Target, a NUDIX hydrolase from Phyllobacteriaceae: MTAGLASQTVAEASYRAEYAALPWRMSGEGTMEVLLIRQRQEKRWTVPSGPRSGTRTEFRAAERAAFQHAGVTGRLAPAPVGRFLTTLTLADGRKDSCEVTVFGLHVWGTLVNWPDETKVLRRWMPLSEARALAADSGLAELLASVMSGATVQDPDEPLRVIPARDDRRLSGSAPLAGTAGIGPC

Starting design, a 64-residue minibinder: MSKKLKPLPYPGVIINGKVYPLWEFDDRYFVQLSENEFLVKMENGELRQATPEEIEEIKKAIKQ

In silico complex, binder last:
């Protein structure tokens, strides 16, 4: 009847790999907020992402993407929260498929000015709003899984300062501004 | 290859509502708490106190 054998051949897709941070914090009302970014010339809200460079780990790539594109830094979870597919628009206008691996980033630091600030907008928003604005359906699904209790970072303070072992700081030393109120100890 | 001769300043990093100088030097980030007190950002995002040697090195580089 049907000679569908040869016509069922599926071309194997080739994906670029990128690594992203999902920057997050707890609001004063105790709700989780996330930070999304958007190119100023576009309407697509997404997470800061970038490729691996050289020998750097996926973890390092995600951390640098948050710094460069979104001007935030913090404690990066060691395991990804998930992956999603998206389409990149290349400099010449061509489109290419990309798999984005996402790590949670519990933010402790926000840059006053950041490398991409003239090209990129950043916005903190409740997780539910982020899900609604997410440009990619895969990102929206990932955010929905976080909303339903998928793994997020430990609720501990995002900033931890590792003391020097031989540090005999005298009692009454000037407290570290801001960080003394953040770090455990 | 990754070592810089002169630190790259950023206008600041806001930590818990306060602004601190931030320097990129030798592929690392340093948060400056005072003239002689620095924290070093580790790859996992934790901060550690800079060693006296690191402080001397970055202060010398800043003066250049």
């Amino acid at each position: 009847m049907t000679a569908g054998l040869a016509s069922q051949t599926v071309a194997e897709a080739s994906y670029r790999a990128e690594y992203a941070a999902l920057p997050w914090r707890m609001s004063g009302e105790g709700t989780m907020e996330v930070l999304l970014i958007r190119q100023r010339q576009e309407k697509r809200w997404t997470v800061p992402s970038g490729p691996r460079s050289g020998t750097r780990t996926e973890f390092r790539a995600a951390e640098r993407a948050a710094f460069q594109h979104a001007g935030v830094t913090g404690r990066l979870a060691p395991a990804p929260v998930g992956r999603f597919l998206t389409t990149l628009t290349l400099a010449d206008g061509r489109k290419d498929s990309c798999e984005v691996t996402v790590f949670g980033l519990h933010v402790w630091g926000t840059l006053v000015n950041w490398p991409d600030e003239t090209k990129v907008l950043r916005r903190w928003m409740p997780l539910s709003e982020a899900r609604a604005l997410a440009a990619d359906s895969g990102l929206a699904e990932l955010l929905a899984s976080v909303m339903s209790g998928a793994t997020v970072q430990d609720p501990d303070e995002p900033l931890r300062v590792i003391p020097a072992r031989d540090d005999r700081r005298l009692s009454g030393s000037a407290p570290l501004a801001g960080t003394a109120g953040i770090g455990p100890c | 290859m990754s070592k810089k001769l002169k630190p790259l300043p950023y206008p600041g990093v806001i930590i818990n509502g306060k602004v601190y100088p931030l320097w990129e030097f030798d592929d690392r980030y340093f948060v400056q708490l005072s003239e002689n007190e620095f924290l070093v950002k580790m790859e996992n995002g934790e901060l550690r106190q800079a060693t006296p040697e690191e402080i001397e090195e970055i202060k010398k580089a800043i003066k250049q």

The site on the target combined a helical face bearing Arg60, Glu63, Arg64 and Phe67, strands running from Thr73 to Leu76 and Trp108 to Leu111, and loops that included Val112 and the stretch from Glu157 to Ala164. The starting binder formed backbone hydrogen bonds through Gly12 and Ile14 to the target's Val112 and Thr110, and through Leu47 to its Arg160 and Ile162. Below, residues numbered under 50 belong to the binder and all others to the target.

Nothing here was measured; every structure and every effect on binding is a prediction.

## Variant 1: I15N and E46R

The I15N, E46R variant was predicted to bind far more weakly than the starting design. It yielded no reliable model of the complex. Ile15 had packed on the target's Trp108, and Glu46 against Arg75 and Arg160. A polar asparagine beside the tryptophan and a positive charge between the arginines were both plausible liabilities.

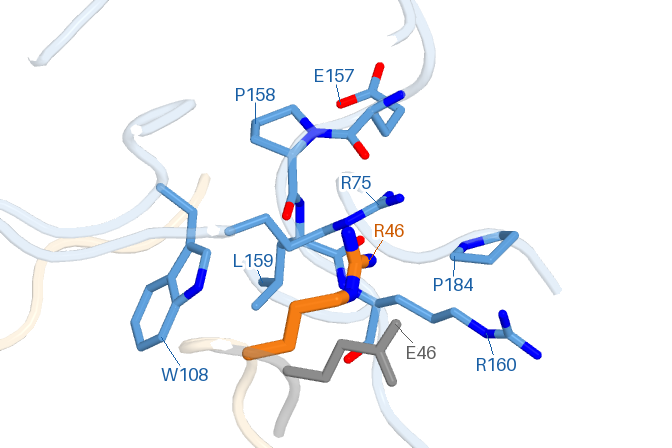
E46R overlaid on the earlier pose near Arg75 and Arg160, with the old side chain gray, the new one orange and target residues blue. Throughout, dashed lines are the polar contacts of just the one model drawn; a bond that most other predictions lack is treated as absent in the text.

## Variant 2: P11F, D27N and L47F

Giving the binder P11F, D27N and L47F brought a large predicted loss of binding. Pro11 had rested on the target's Asn113, Asp27 had grazed Arg56 and Arg60, and Leu47 had packed on Trp108 and Leu159. With no trustworthy pose, crowding by either phenylalanine or loss of the negative charge remained only possibilities.

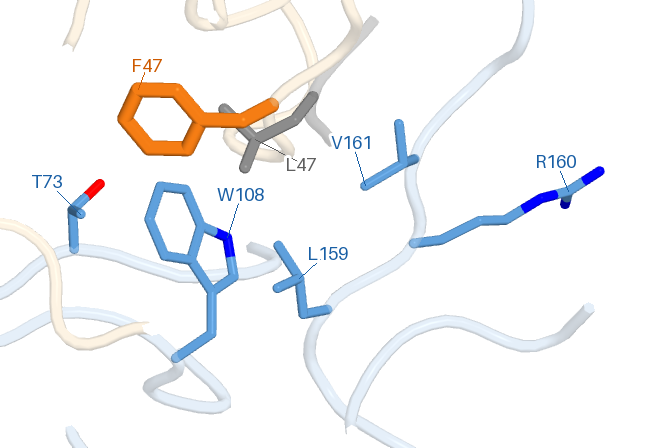
L47F overlaid on the earlier pose beside the target's Trp108 and Leu159.

## Variant 3: I14L and L47A

Together, I14L and L47A destabilized the modelled complex. Leu14 kept the backbone hydrogen bond to the target's Thr110 but stopped packing on Val112. Ala47 still touched Leu159 but lost Trp108 and the backbone bonds to Arg160 and Ile162, and the binder shifted. Alanine was probably too small to hold this strand in place, though both substitutions removed packing.

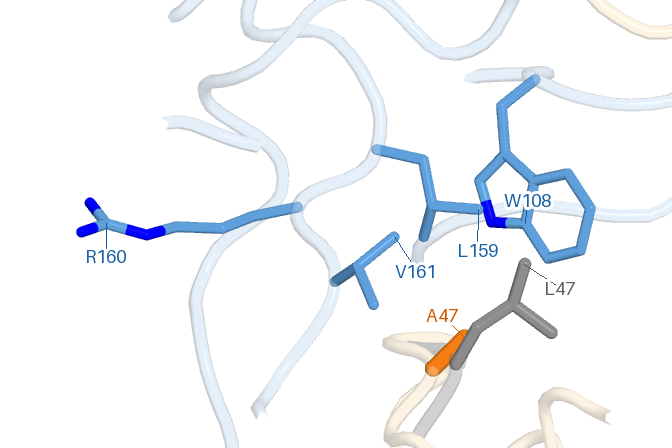
L47A with the target's Trp108, Leu159, Arg160 and Val161.

## Variant 4: G12H, E43K and Q49A

The variant carrying G12H, E43K and Q49A was a much weaker binder by prediction, and could not be placed reliably. Gly12 and Gln49 had made backbone hydrogen bonds with the target's Val112 and Ile162, while Glu43 had only brushed Phe59. Histidine might have crowded its loop, or lysine might have been repelled by the arginine-rich site.

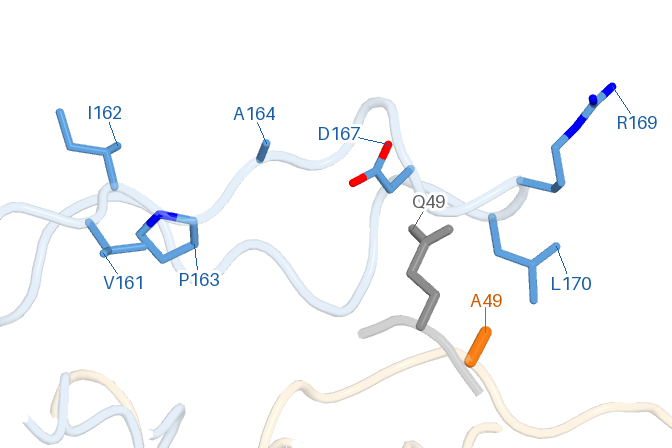
Q49A near the target's Ile162, Pro163 and Ala164.

## Variant 5: N16R and N44S

With N16R and N44S, the result was an improvement in predicted binding. Asn16, in a loop, had packed only on the target's Ile182. Arg16 kept that contact, laid its long side chain against Leu159 and formed a salt bridge with Glu157. Ser44 gave up a backbone hydrogen bond to Leu76, so the arginine was the likelier source of the gain, although it was not tested alone. This variant became the working design.

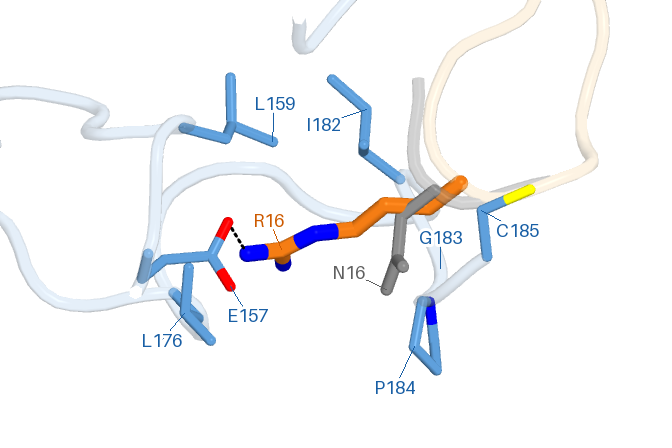
N16R with the target's Glu157, Leu159 and Ile182.

## Variant 6: V13L and Y29L

The pair V13L and Y29L stabilized the computed complex further. Val13 had packed on the target's Gly109 and Leu111, and the longer leucine reached Thr110 as well, perhaps covering that strand more fully. Leu29 lost the tyrosine's hydrogen bond to Arg64 but stayed against Phe67, suggesting that an aliphatic side chain sufficed there. Both substitutions were carried forward.

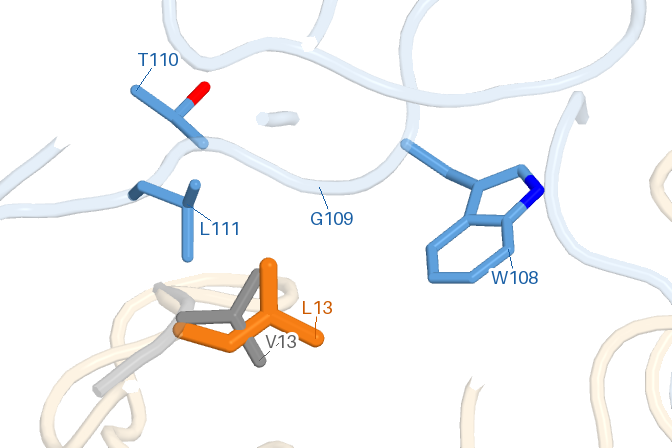
V13L against the target's Gly109, Thr110 and Leu111.

## Variant 7: L22A, L33T and E46D

The L22A, L33T, E46D variant was predicted to bind more strongly than the working design. Ala22 let go of the target's Phe67, and position 33 made no lasting contact before or after. Asp46 retained the glutamate's packing on Arg160 and Ile162 and added a salt bridge to Arg75, so the shorter acid may have positioned its charge better. Arg16 also gained a hydrogen bond to the backbone of Leu159. All three substitutions entered the working design.

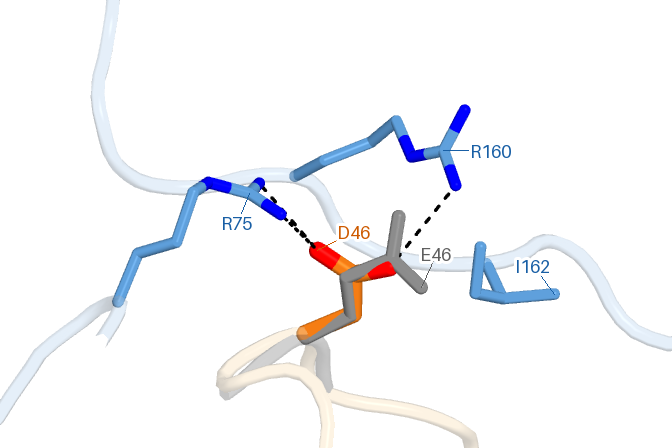
E46D among the target's Arg75, Arg160 and Ile162.

## Variant 8: L13Y, R16Y and D46E

When the binder took on L13Y, R16Y and D46E, predicted binding fell sharply. No dependable pose emerged. Tyr16 could not replace the arginine's charge pairing with the target's Glu157, Tyr13 may have been too bulky beside Gly109, and position 46 reverted to the longer acid. Their effects could not be separated.

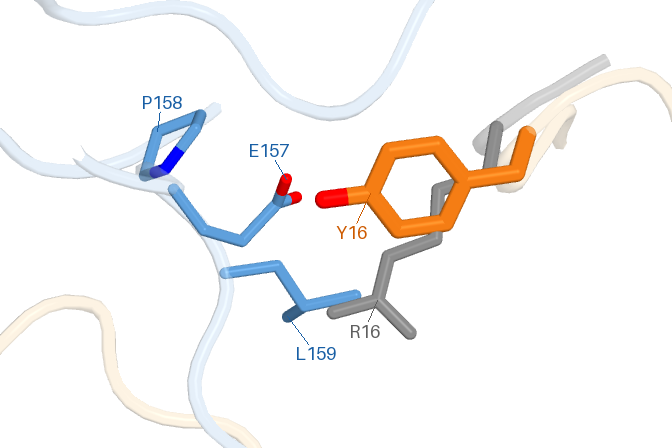
R16Y overlaid on the earlier pose near the target's Glu157, Pro158 and Leu159.

## Variant 9: G12L and K41I

Combining G12L and K41I made the predicted complex less stable. Leu12 kept the backbone bond to the target's Val112 and added packing there. Lys41 had formed a salt bridge with Glu63, hydrogen-bonded to Thr73 and packed on Thr73 and Trp108; isoleucine kept only Trp108. Arg16 also lost its salt bridge. The missing polar contacts probably outweighed the added packing.

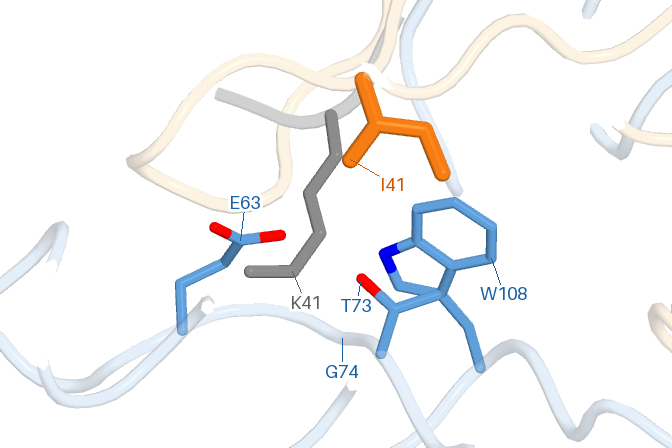
K41I with the target's Glu63, Thr73 and Trp108.

## Variant 10: L29R and K41F

The L29R, K41F variant was expected to bind much more weakly than the working design, and its placement was uncertain. Arginine put a charge where leucine had packed on the target's Phe67, on a helix already rich in arginine. Phenylalanine offered nothing polar to Glu63 or Thr73. Either could have been responsible.

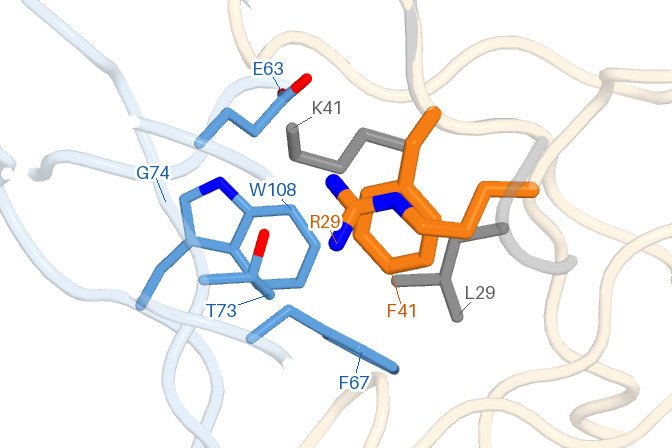
K41F and L29R overlaid on the earlier pose near the target's Glu63, Phe67, Thr73 and Trp108.

## Variant 11: Y10A and L39H

Introducing Y10A and L39H produced essentially no change in predicted binding. Tyr10 had packed on the target's Phe67, Leu111 and Pro115. Ala10 instead made a backbone hydrogen bond to Asn113, while Leu8 moved onto Phe67 and Pro9 onto Asn113 and Trp114, apparently compensating for the ring. Position 39 merely skimmed Val161 with either side chain. Neither substitution was kept.

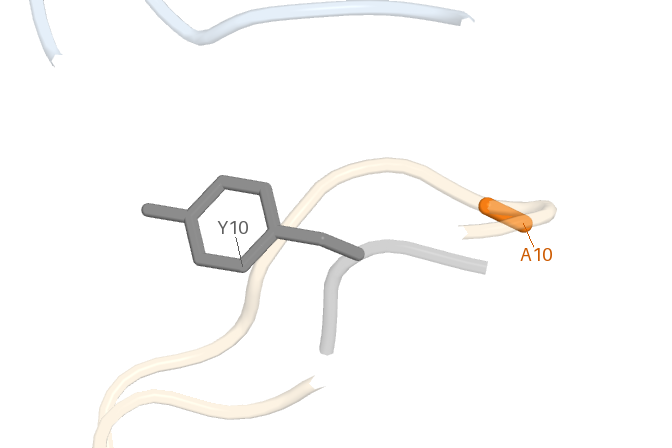
Y10A, with the old binder overlaid on the new pose and no target residue close enough to draw.

## Variant 12: D46P and Q49K

The effect of D46P and Q49K was to destabilize the modelled complex. Pro46 lost the salt bridge to the target's Arg75 and the packing on Arg160 and Ile162, and Lys49 lost the glutamine's faint contacts. The binder shifted, and Gly45 no longer hydrogen-bonded to Trp108. Proline lacks both a charge and a backbone NH, so it probably suited this strand poorly.

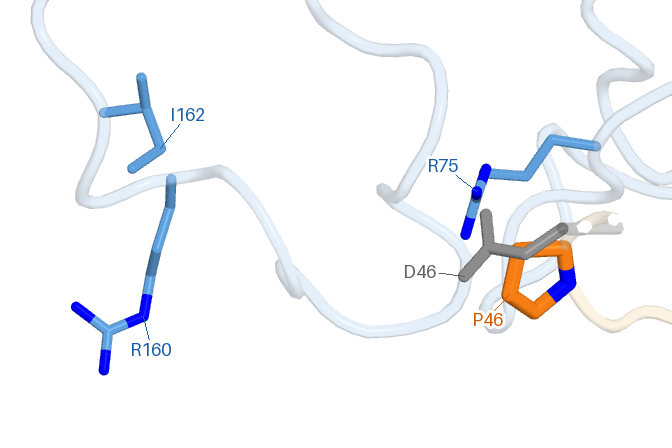
D46P near the target's Arg75, Arg160 and Ile162.

## Variant 13: L39V, E43Y and L47V

The L39V, E43Y, L47V variant was about equal to the working design in predicted binding. Val47 preserved the packing on the target's Trp108 and Leu159 and the backbone bonds to Arg160 and Ile162, and also touched Val161. A smaller branched side chain thus seemed adequate. Tyr43 lay against Arg60 as glutamate had, and Val39 lost only a marginal contact. The working design was retained.

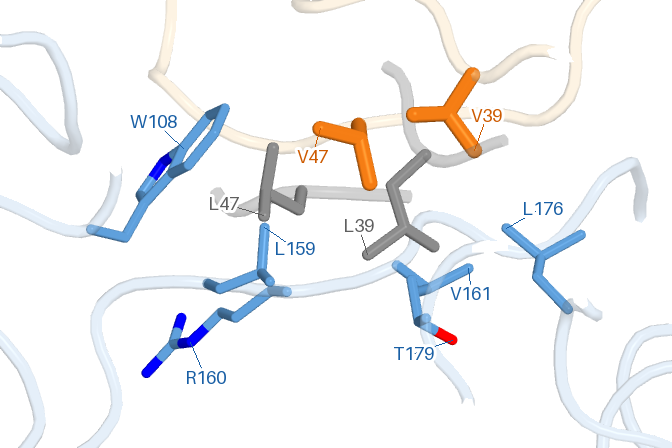
L47V and L39V with the target's Trp108, Leu159 and Val161.

## Variant 14: K41R, S44Q and Q49S

With K41R, S44Q and Q49S in place, computed binding stayed about the same. Arg41 packed against the target's Glu63 without a salt bridge, but kept the contacts to Trp108 and the Thr73 hydrogen bond, and bonded to the backbone of Gly74. A long, positive hydrogen-bond donor apparently still suited the spot. Gln44 packed on Phe59 and restored the Leu76 backbone bond, while Ser49 remained peripheral. None was carried forward.

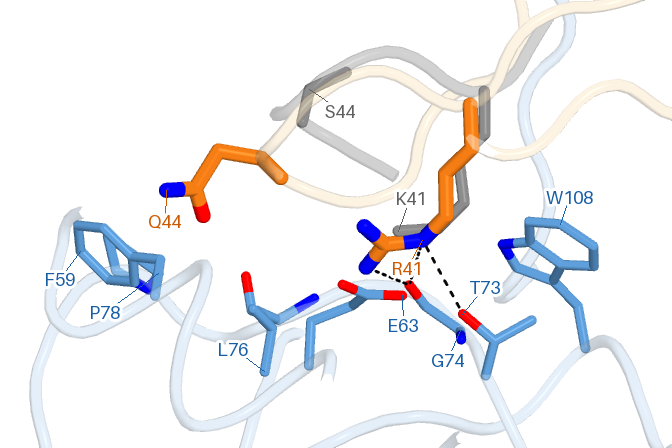
K41R and S44Q with the target's Phe59, Glu63, Thr73, Gly74 and Leu76.

## Variant 15: I15Y and L47Y

Together, I15Y and L47Y were predicted to destabilize the complex severely. Both original side chains had packed on the target's Trp108. Two large rings with polar hydroxyls may have overfilled that region, but there was no credible pose to confirm it.

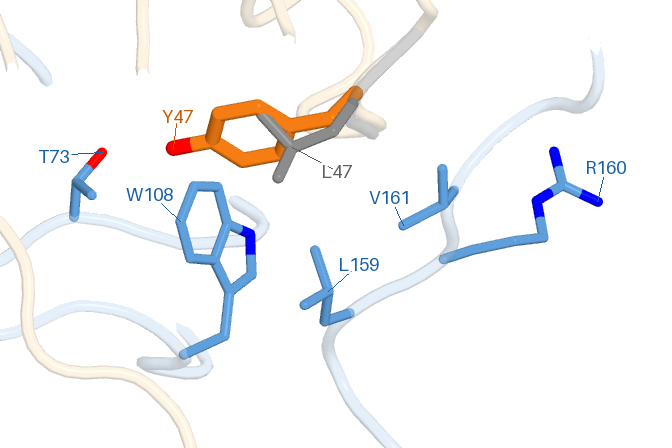
L47Y overlaid on the earlier pose beside the target's Trp108 and Leu159.

## Variant 16: D46M and L47F

The D46M, L47F variant was a far weaker binder than the working design in the prediction. Met46 kept its packing but could not form the salt bridge to the target's Arg75. Phe47 retained the leucine's contacts, yet Arg16 lost its hold on Glu157 and Leu159. The larger ring may have disturbed the surface around Leu159, which both binder residues had shared.

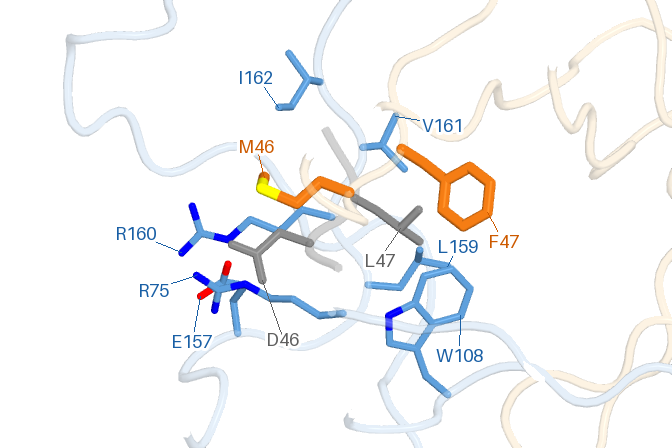
L47F and D46M with the target's Arg75, Trp108, Glu157 and Leu159.

## Variant 17: L29F, K41L and E43Q

Adopting L29F, K41L and E43Q led to a large loss of predicted binding. Phe29 still packed on the target's Phe67. Leu41 kept Trp108 but lost Glu63 and Thr73, much as isoleucine had, and Gln43 left Arg60. Losing the lysine's polar contacts was a likely contributor, though the contacts did not fully explain the size of the drop.

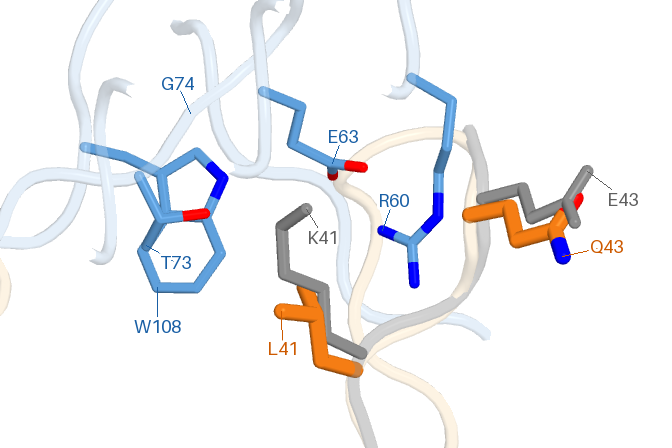
K41L and E43Q near the target's Arg60, Glu63, Thr73 and Trp108.

## What the target wanted

The best design overall was variant 7, carrying V13L, N16R, L22A, Y29L, L33T, N44S and E46D: MSKKLKPLPYPGLIIRGKVYPAWEFDDRLFVQTSENEFLVKMESGDLRQATPEEIEEIKKAIKQ

It was predicted to bind far better than the start, with a confidently modelled interface.

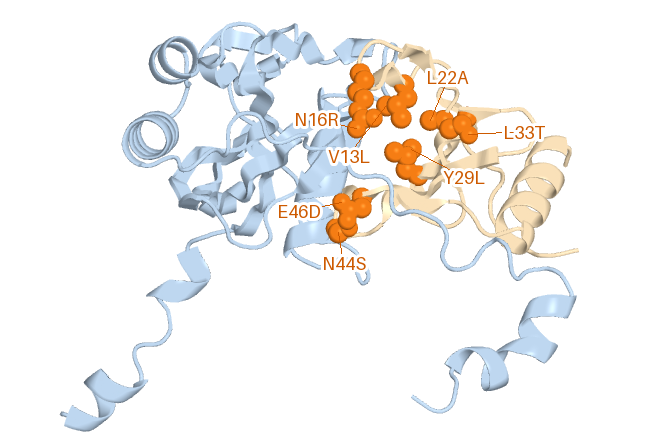
The final complex, with the target pale blue, the binder pale orange and the substituted side chains as orange spheres.

The predictions favored backbone pairing at binder positions 12, 14 and 47, supported by aliphatic packing: Leu13 on the target's Gly109 to Leu111, Ile14 on Val112, Ile15 and leucine or valine at 47 on Trp108, and Leu29 on Phe67. Around these they favored matched charges, with Arg16 facing Glu157, lysine or arginine at 41 beside Glu63 and Thr73, and Asp46 facing Arg75. In the final model, Glu24 also paired with Arg64, and Asp27 with Arg56 and Arg60. Positions 10, 22, 33, 39 and 44 appeared more forgiving.

The predictions disfavored variants with alanine or an aromatic ring at 47, a hydrophobic residue at 41, asparagine or tyrosine at 15, or arginine, proline or methionine at 46. Because every substitution came with others, these preferences remained inferences, best supported where a pattern recurred, as at positions 41 and 47.